Biochemist: The target is an HU domain-containing protein from Aequorivita, possibly just one domain of it: MFPFKLTQKKDTLKTQEHFYYATAIKVGSLEEEVLIASLSERSKLHPVDCERLLYHLADLMGETLMEGKTVSLPNLGIFRATISSKGVAAPKDFKKEFIKGLKIAFLPHKRMKAKMKAVQFKEIRR

The starting nanobody, numbered sequentially along its chain, is: QVKLEESGGGLVQAGRSLRLSCAASEHISSNYWLGWFRQAPGKERESVAVIRISSGLKSYADSVKGRFTISRDNAKKTLYLQMNSLKPEDTAVYYCAALGFSKNFGFSWGQGTQVTVSS

This is the structural model for those sequences.
Amino acid sequence: MFPFKLTQKKDTLKTQEHFYYATAIKVGSLEEEVLIASLSERSKLHPVDCERLLYHLADLMGETLMEGKTVSLPNLGIFRATISSKGVAAPKDFKKEFIKGLKIAFLPHKRMKAKMKAVQFKEIRR
Amino acid sequence: QVKLEESGGGLVQAGRSLRLSCAASEHISSNYWLGWFRQAPGKERESVAVIRISSGLKSYADSVKGRFTISRDNAKKTLYLQMNSLKPEDTAVYYCAALGFSKNFGFSWGQGTQVTVSS
Repeated sequence: MFPFKLTQKKDTLKTQEHFYYATAIKVGSLEEEVLIASLSERSKLHPVDCERLLYHLADLMGETLMEGKTVSLPNLGIFRATISSKGVAAPKDFKKEFIKGLKIAFLPHKRMKAKMKAVQFKEIRR
Repeated sequence: QVKLEESGGGLVQAGRSLRLSCAASEHISSNYWLGWFRQAPGKERESVAVIRISSGLKSYADSVKGRFTISRDNAKKTLYLQMNSLKPEDTAVYYCAALGFSKNFGFSWGQGTQVTVSS
């Protein structure tokens, strides 16, 4: 179940009206040591091999994204780098220094999206 | 390469305990696991216990869970294996290992120490 709470927010269209919206509750994280142990148990791979796999996967993904290529992970989705910069009025005025950097964008695999749609919600009250 | 030296092996009766030690020649990076492996005659080397340096996460072979405990002393650069309730099937050469996971990594092994458990 996905836990949520109700949060009151002011409507941008009206100065004195307020509405309640569902907001997520941060209940914790799957930290790397528990992740490694869990992957080892599920896959039957030795925990050292699980960490080596994750390390090299991260390195390969980073190198691939830096080249402007996408990374398609089975059952997880597609990663790509997106670029941002300040704008200029004409192409001749553009300088590489205007590039703000790269961000990683993620497109979830349909199997992951299906899990999100099948979720049950639980309101957490005081 | 880090040099590893095991000690503490020997002949022991079933049901008794031994403590193995592994001294490292230098400080081991947080990019490593440390572990104990063993090899019985005619069998392949198998993992016994490993510990993740950065987090202290431990993992044991099913055959030794509840009987063996891995630990380390960072100040002394020493890895230990406490082996309780020893059984004849624990008889093997025990190896200490430093198991890296970063790019271009190889494993470092000790020379091994014999453990013999008599019935």

Structural biologist: Every structure and binding verdict here is a computed prediction, not a measurement.

Biochemist: Are the nanobody edits Ser55→Asn, Gly100→Pro and Phe107→Ile together deleterious to predicted binding?

Structural biologist: Yes, they are predicted to be. In CDR2, Ser55 rests against target Glu33, whereas Asn only grazes Glu32. In CDR3, position 100 still brushes target Arg52, but position 107 no longer does. The nanobody's own Arg52 also leaves target Ile36. No single edit can be blamed.

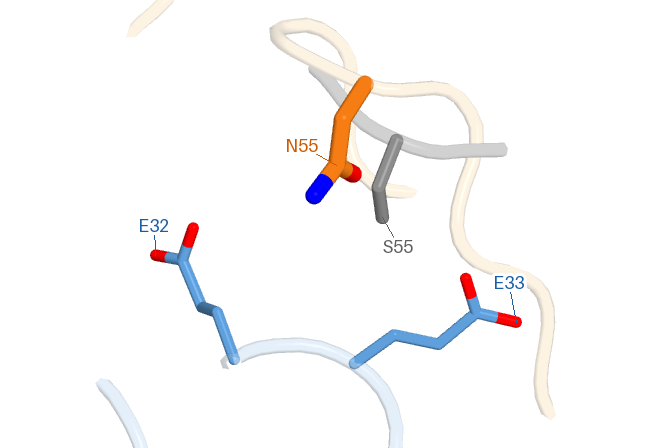
Ser55→Asn near target Glu32 and Glu33, with the old side chain gray, the new one orange and target residues blue. In every panel, a dashed line is a polar contact in that particular model; a bond that most other predictions lack is treated as absent in the text.

Biochemist: Does the design with Leu99→Ile in CDR3 gain or lose computed affinity?

Structural biologist: It gains predicted affinity and becomes the parent. Both side chains lie against target Val48, but now nanobody Tyr32 meets target Tyr55, and the Phe101 backbone hydrogen-bonds to target His56. Isoleucine branches closer to the backbone, which may settle the loop more favorably.

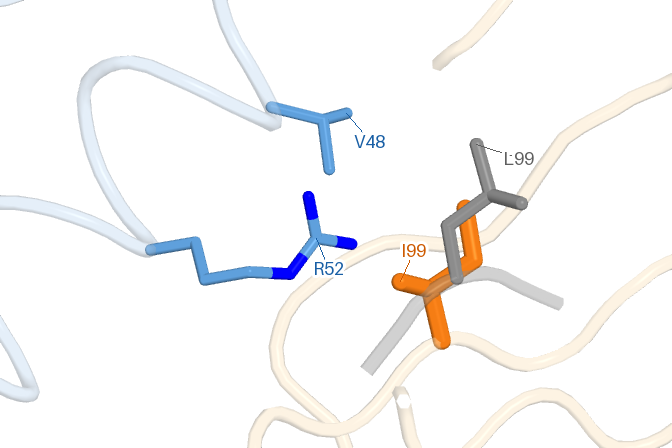
Leu99→Ile beside target Val48 and Arg52.

Biochemist: Is the design with Tyr32→Phe and Ser59→Asp predicted to bind more weakly or more strongly than that parent?

Structural biologist: More weakly, the model suggests. Without its hydroxyl, the CDR1 ring at 32 shifts from target Tyr55 to Glu51. Position 59 in CDR2 stays against target Pro47, but now puts a charge beside that nonpolar ring. Either could be costly.

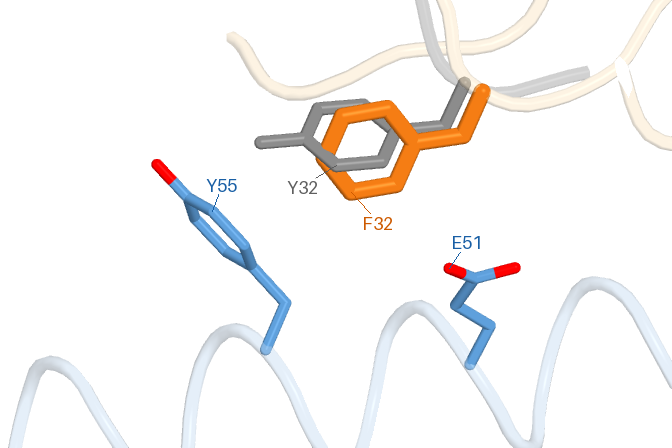
Tyr32→Phe with target Glu51 and Tyr55.

Biochemist: Is combining Tyr32→His, Leu57→Trp and Lys103→Pro deleterious?

Structural biologist: Yes, by prediction. His32 trades target Tyr55 for a hydrogen bond to Glu51. Trp57 in CDR2 moves from target Glu33 to Ala37 and Pro47, and Pro103 in CDR3 reaches target Tyr55 and His56. Despite these and other new contacts, nanobody Val50, Arg52 and Phe101 lose their packing against target Val48, Ile36 and Glu51, respectively. Perhaps that central fit matters more.

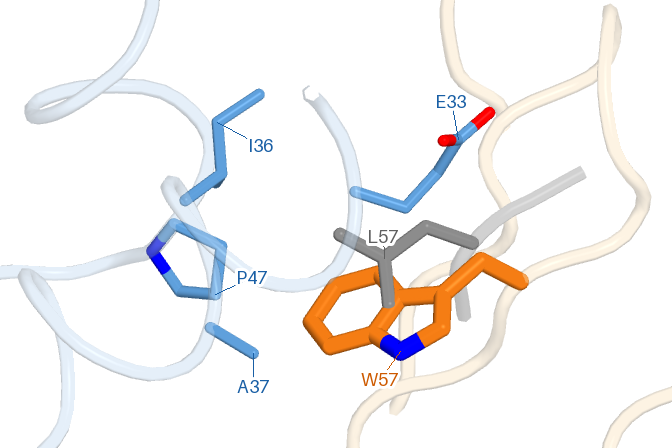
Leu57→Trp among target Glu33, Ile36, Ala37 and Pro47.

Biochemist: Does modelled affinity rise or fall with Trp33→His, Phe101→Asp and Phe105→Asp?

Structural biologist: Predicted affinity falls sharply, and no reliable complex emerges. In the parent, Trp33 in CDR1 covers target Pro47 and Val48 and hydrogen-bonds to Glu51. Phe101 spans target Val48, Glu51, Arg52 and Tyr55, while Phe105 only skims that arginine. Losing two central aromatic surfaces is the likely problem.

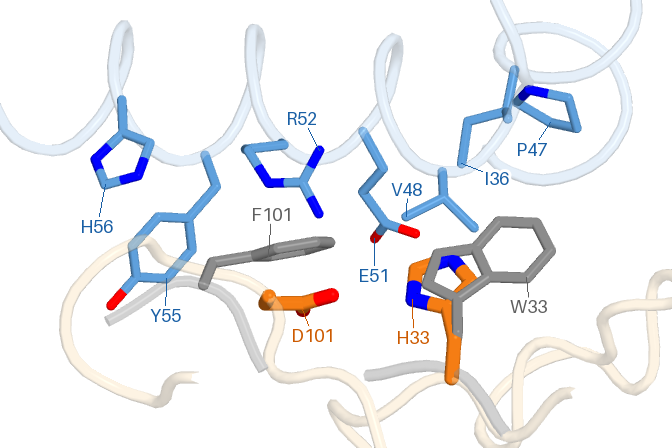
Phe101→Asp and Trp33→His overlaid on the parent's pose, near target Pro47, Val48, Glu51, Arg52 and Tyr55.

Biochemist: With Trp33→Thr, Val50→Ile and Phe105→Ala, would predicted binding be weaker or stronger?

Structural biologist: It is expected to be much weaker, with no dependable binding mode. Threonine seems too small to replace tryptophan, and isoleucine might crowd the spot where CDR2's Val50 meets target His46 and Val48. Their effects cannot be separated from that of Ala105.

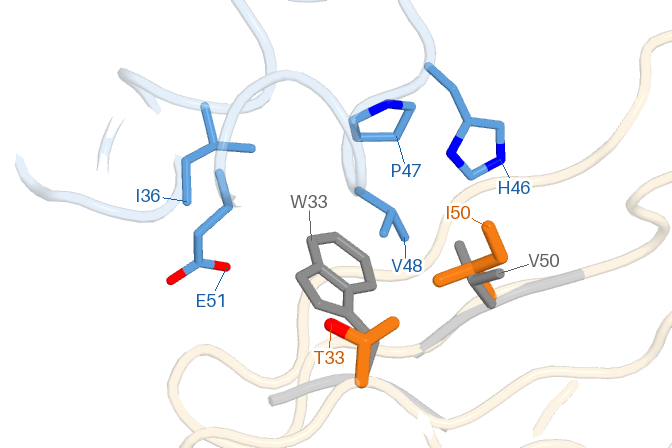
Trp33→Thr and Val50→Ile overlaid on the parent's pose, near target His46, Pro47, Val48 and Glu51.

Biochemist: Is Trp33→His with Ser55→Thr deleterious?

Structural biologist: Severely, in the prediction; the nanobody cannot be placed with confidence. Histidine can donate a hydrogen bond but offers target Pro47 and Val48 less nonpolar surface. I suspect that edit, although Thr55 also adds bulk beside target Glu33.

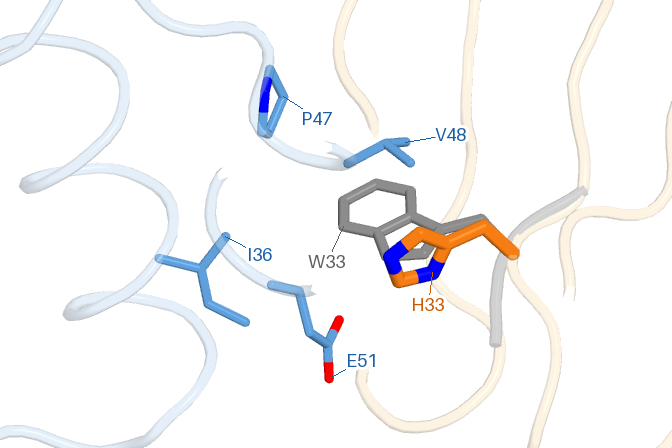
Trp33→His overlaid on the parent's pose, beside target Ile36, Pro47, Val48 and Glu51.

Biochemist: Does the design with Leu57→Ser alone gain or lose computed affinity?

Structural biologist: It loses a great deal of predicted affinity, and its placement becomes uncertain. Leu57 leans on target Glu33, so this modest-looking contact may supply nonpolar packing that a small, polar serine cannot.

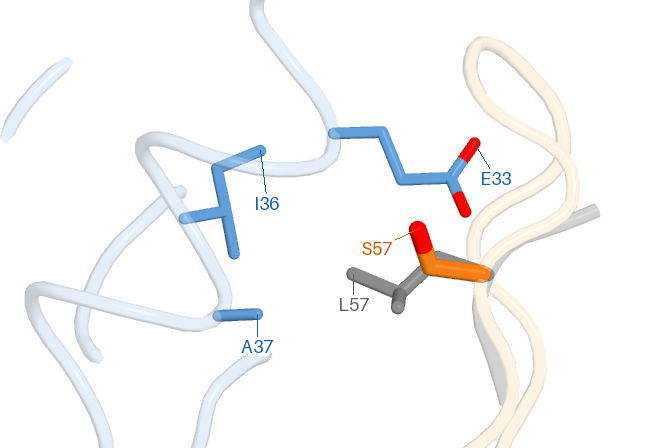
Leu57→Ser overlaid on the parent's pose, near target Glu33, Ile36 and Ala37.

Biochemist: And with Leu57→Arg, is the modelled binding weaker or stronger?

Structural biologist: Far weaker, the model says, again without a trustworthy complex. Arginine could in principle pair with target Glu33. Taken with serine, the result suggests that this site needs leucine's compact, nonpolar shape more than a complementary charge.

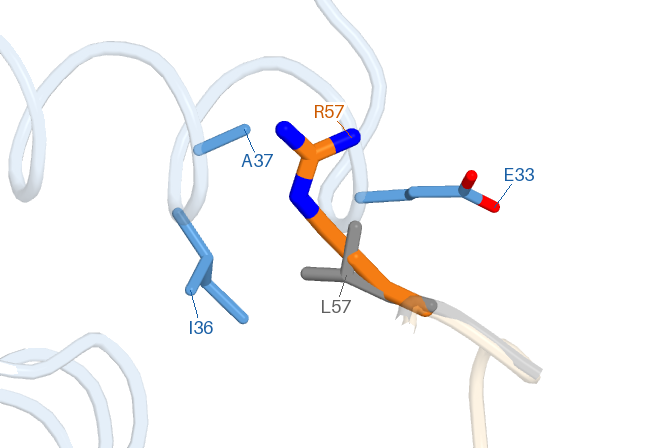
Leu57→Arg overlaid on the parent's pose, near target Glu33, Ile36 and Ala37.

Biochemist: Is Tyr32→His with Phe107→Tyr deleterious?

Structural biologist: No, the pair is predicted to be advantageous, and both enter the parent. His32 keeps the contact with target Tyr55 this time, while Tyr107 lightly brushes target Val48 as well as Arg52. Such small differences do not explain the gain.

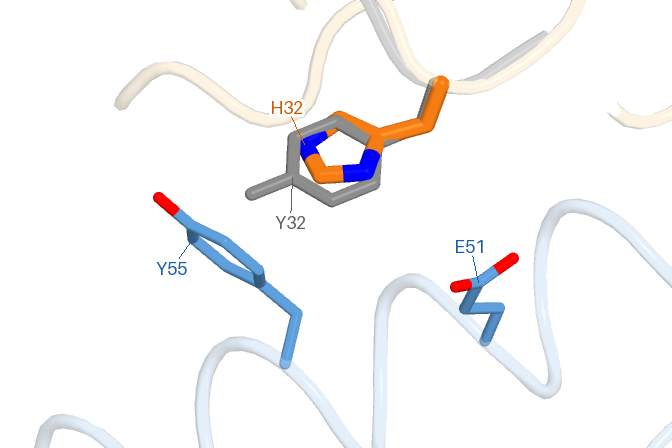
Tyr32→His with target Glu51 and Tyr55.

Biochemist: Do Lys58→Thr, Ser102→Thr and Lys103→Arg together raise or lower the expected affinity?

Structural biologist: Neither; predicted affinity is about the same, so the parent stays. Positions 58 and 102 make no lasting target contact before or after. Arg103 forms salt bridges with target Asp59 and Glu63, but exposure to water may offset their benefit.

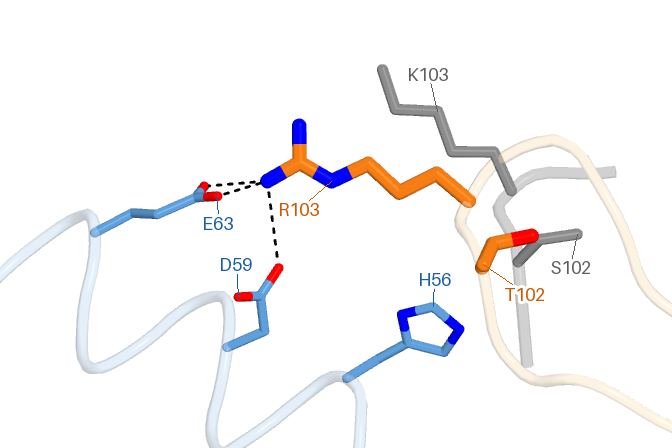
Lys103→Arg and Ser102→Thr near target His56, Asp59 and Glu63.

Biochemist: Would the design with Leu34→Met, Gly100→Arg and Phe105→Asp be expected to bind more weakly or more strongly?

Structural biologist: More strongly, by prediction, and all three edits carry forward. Phe105 has no stable contact in the parent, whereas Asp105 makes a salt bridge and a backbone hydrogen bond with target Arg52, plus a hydrogen bond to His56. Met34 in CDR1 and Arg100 make no steady target contact.

CDR3 also rearranges. Ile99 moves from target Val48 to Arg52, the Phe101 backbone bond switches from target His56 to Tyr55, and the Ser102 backbone takes over His56. Nanobody Ser59 leaves target Pro47. Charge pairing by Asp105 is a plausible reason for the gain, though no design isolates it.

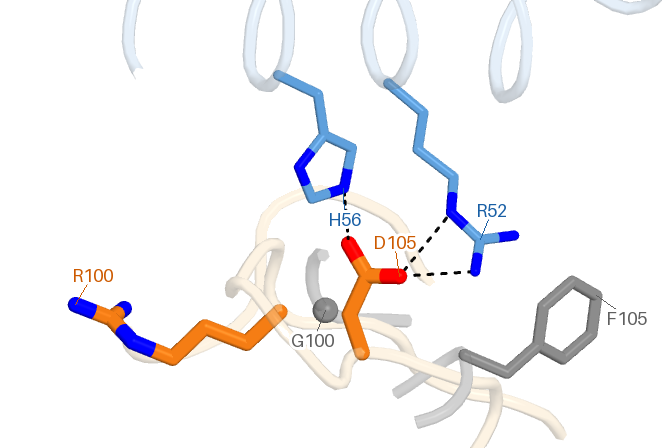
Phe105→Asp and Gly100→Arg with target Arg52 and His56.

Biochemist: Are Val50→Thr, Ile99→Ser and Phe101→Ser deleterious together?

Structural biologist: Yes, heavily so in the model, which finds no convincing arrangement. Three nonpolar side chains become polar, two of them much smaller. That probably strips away packing along the target from His46 to Tyr55.

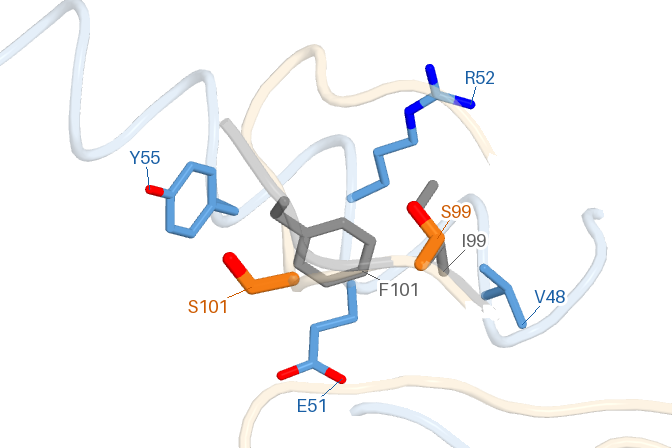
Phe101→Ser and Ile99→Ser overlaid on the parent's pose, near target Val48, Glu51, Arg52 and Tyr55.

Biochemist: Does the nanobody gain or lose computed affinity with Arg52→Lys and Phe101→Ser?

Structural biologist: Its predicted affinity drops steeply. Nanobody Arg52 bridges target Glu32 and Glu51 and lies against Ile36; lysine keeps only Glu51. Ser101 still touches target Glu51 and Arg52 but loses Val48 and Tyr55, and the neighboring CDR3 links to target His56 and Glu63 disappear. Arginine's broad charged tip and phenylalanine's ring may both matter.

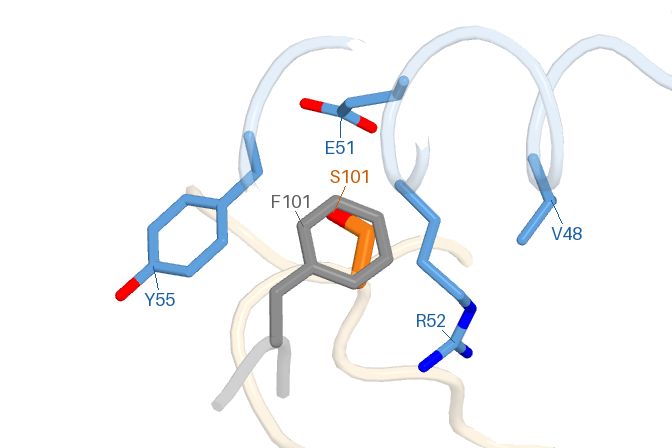
Phe101→Ser with target Val48, Glu51, Arg52 and Tyr55.

Biochemist: Would Trp33→Phe alone make the predicted binding weaker or stronger?

Structural biologist: Much weaker, according to the prediction. Phenylalanine touches target Val48 and Glu51, but it misses Pro47 and lacks the ring NH that bonds to Glu51. Nearby contacts shuffle too, with nanobody Arg52 leaving target Ile36. Being aromatic is apparently not enough here.

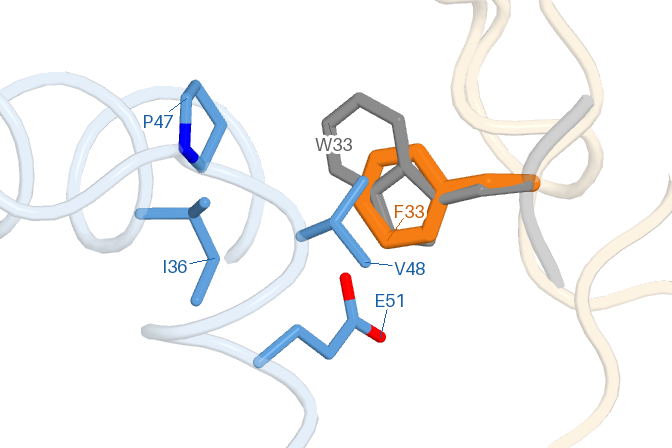
Trp33→Phe beside target Ile36, Pro47, Val48 and Glu51.

Biochemist: Which design is best overall?

Structural biologist: The one carrying Tyr32→His, Leu34→Met, Leu99→Ile, Gly100→Arg, Phe105→Asp and Phe107→Tyr. It is predicted to bind far better than the start, with moderate confidence in its interface.

Its sequence is: QVKLEESGGGLVQAGRSLRLSCAASEHISSNHWMGWFRQAPGKERESVAVIRISSGLKSYADSVKGRFTISRDNAKKTLYLQMNSLKPEDTAVYYCAAIRFSKNDGYSWGQGTQVTVSS

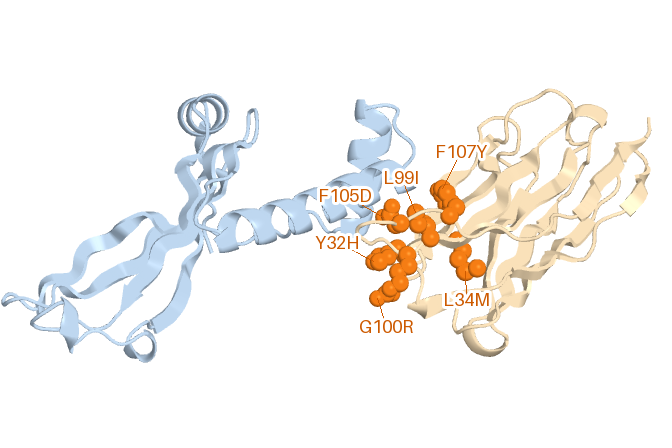
The final complex, with the target pale blue, the nanobody pale orange and side chains that differ from the start as orange spheres.

Biochemist: So what does this target want from a binder?

Structural biologist: The predictions favor nonpolar packing on its largely helical surface, flanked by matched charges. The clearest preferences are Trp33, covering target Pro47 and Val48 while bonding to Glu51, and Leu57 against target Glu33. Isoleucine is favored over leucine at 99.

Evidence from combined edits supports Phe101 across target Val48, Glu51, Arg52 and Tyr55, nanobody Arg52 between target Glu32 and Glu51, and Asp105 facing target Arg52 and His56. The best design also keeps small side chains at Val50 and framework Ser47 beside target His46, and at Ser55 beside target Glu33.

The predictions argue against shrinking the aromatics at 33 and 101, making position 57 polar or charged, and assuming that extra salt bridges at the edge will improve binding.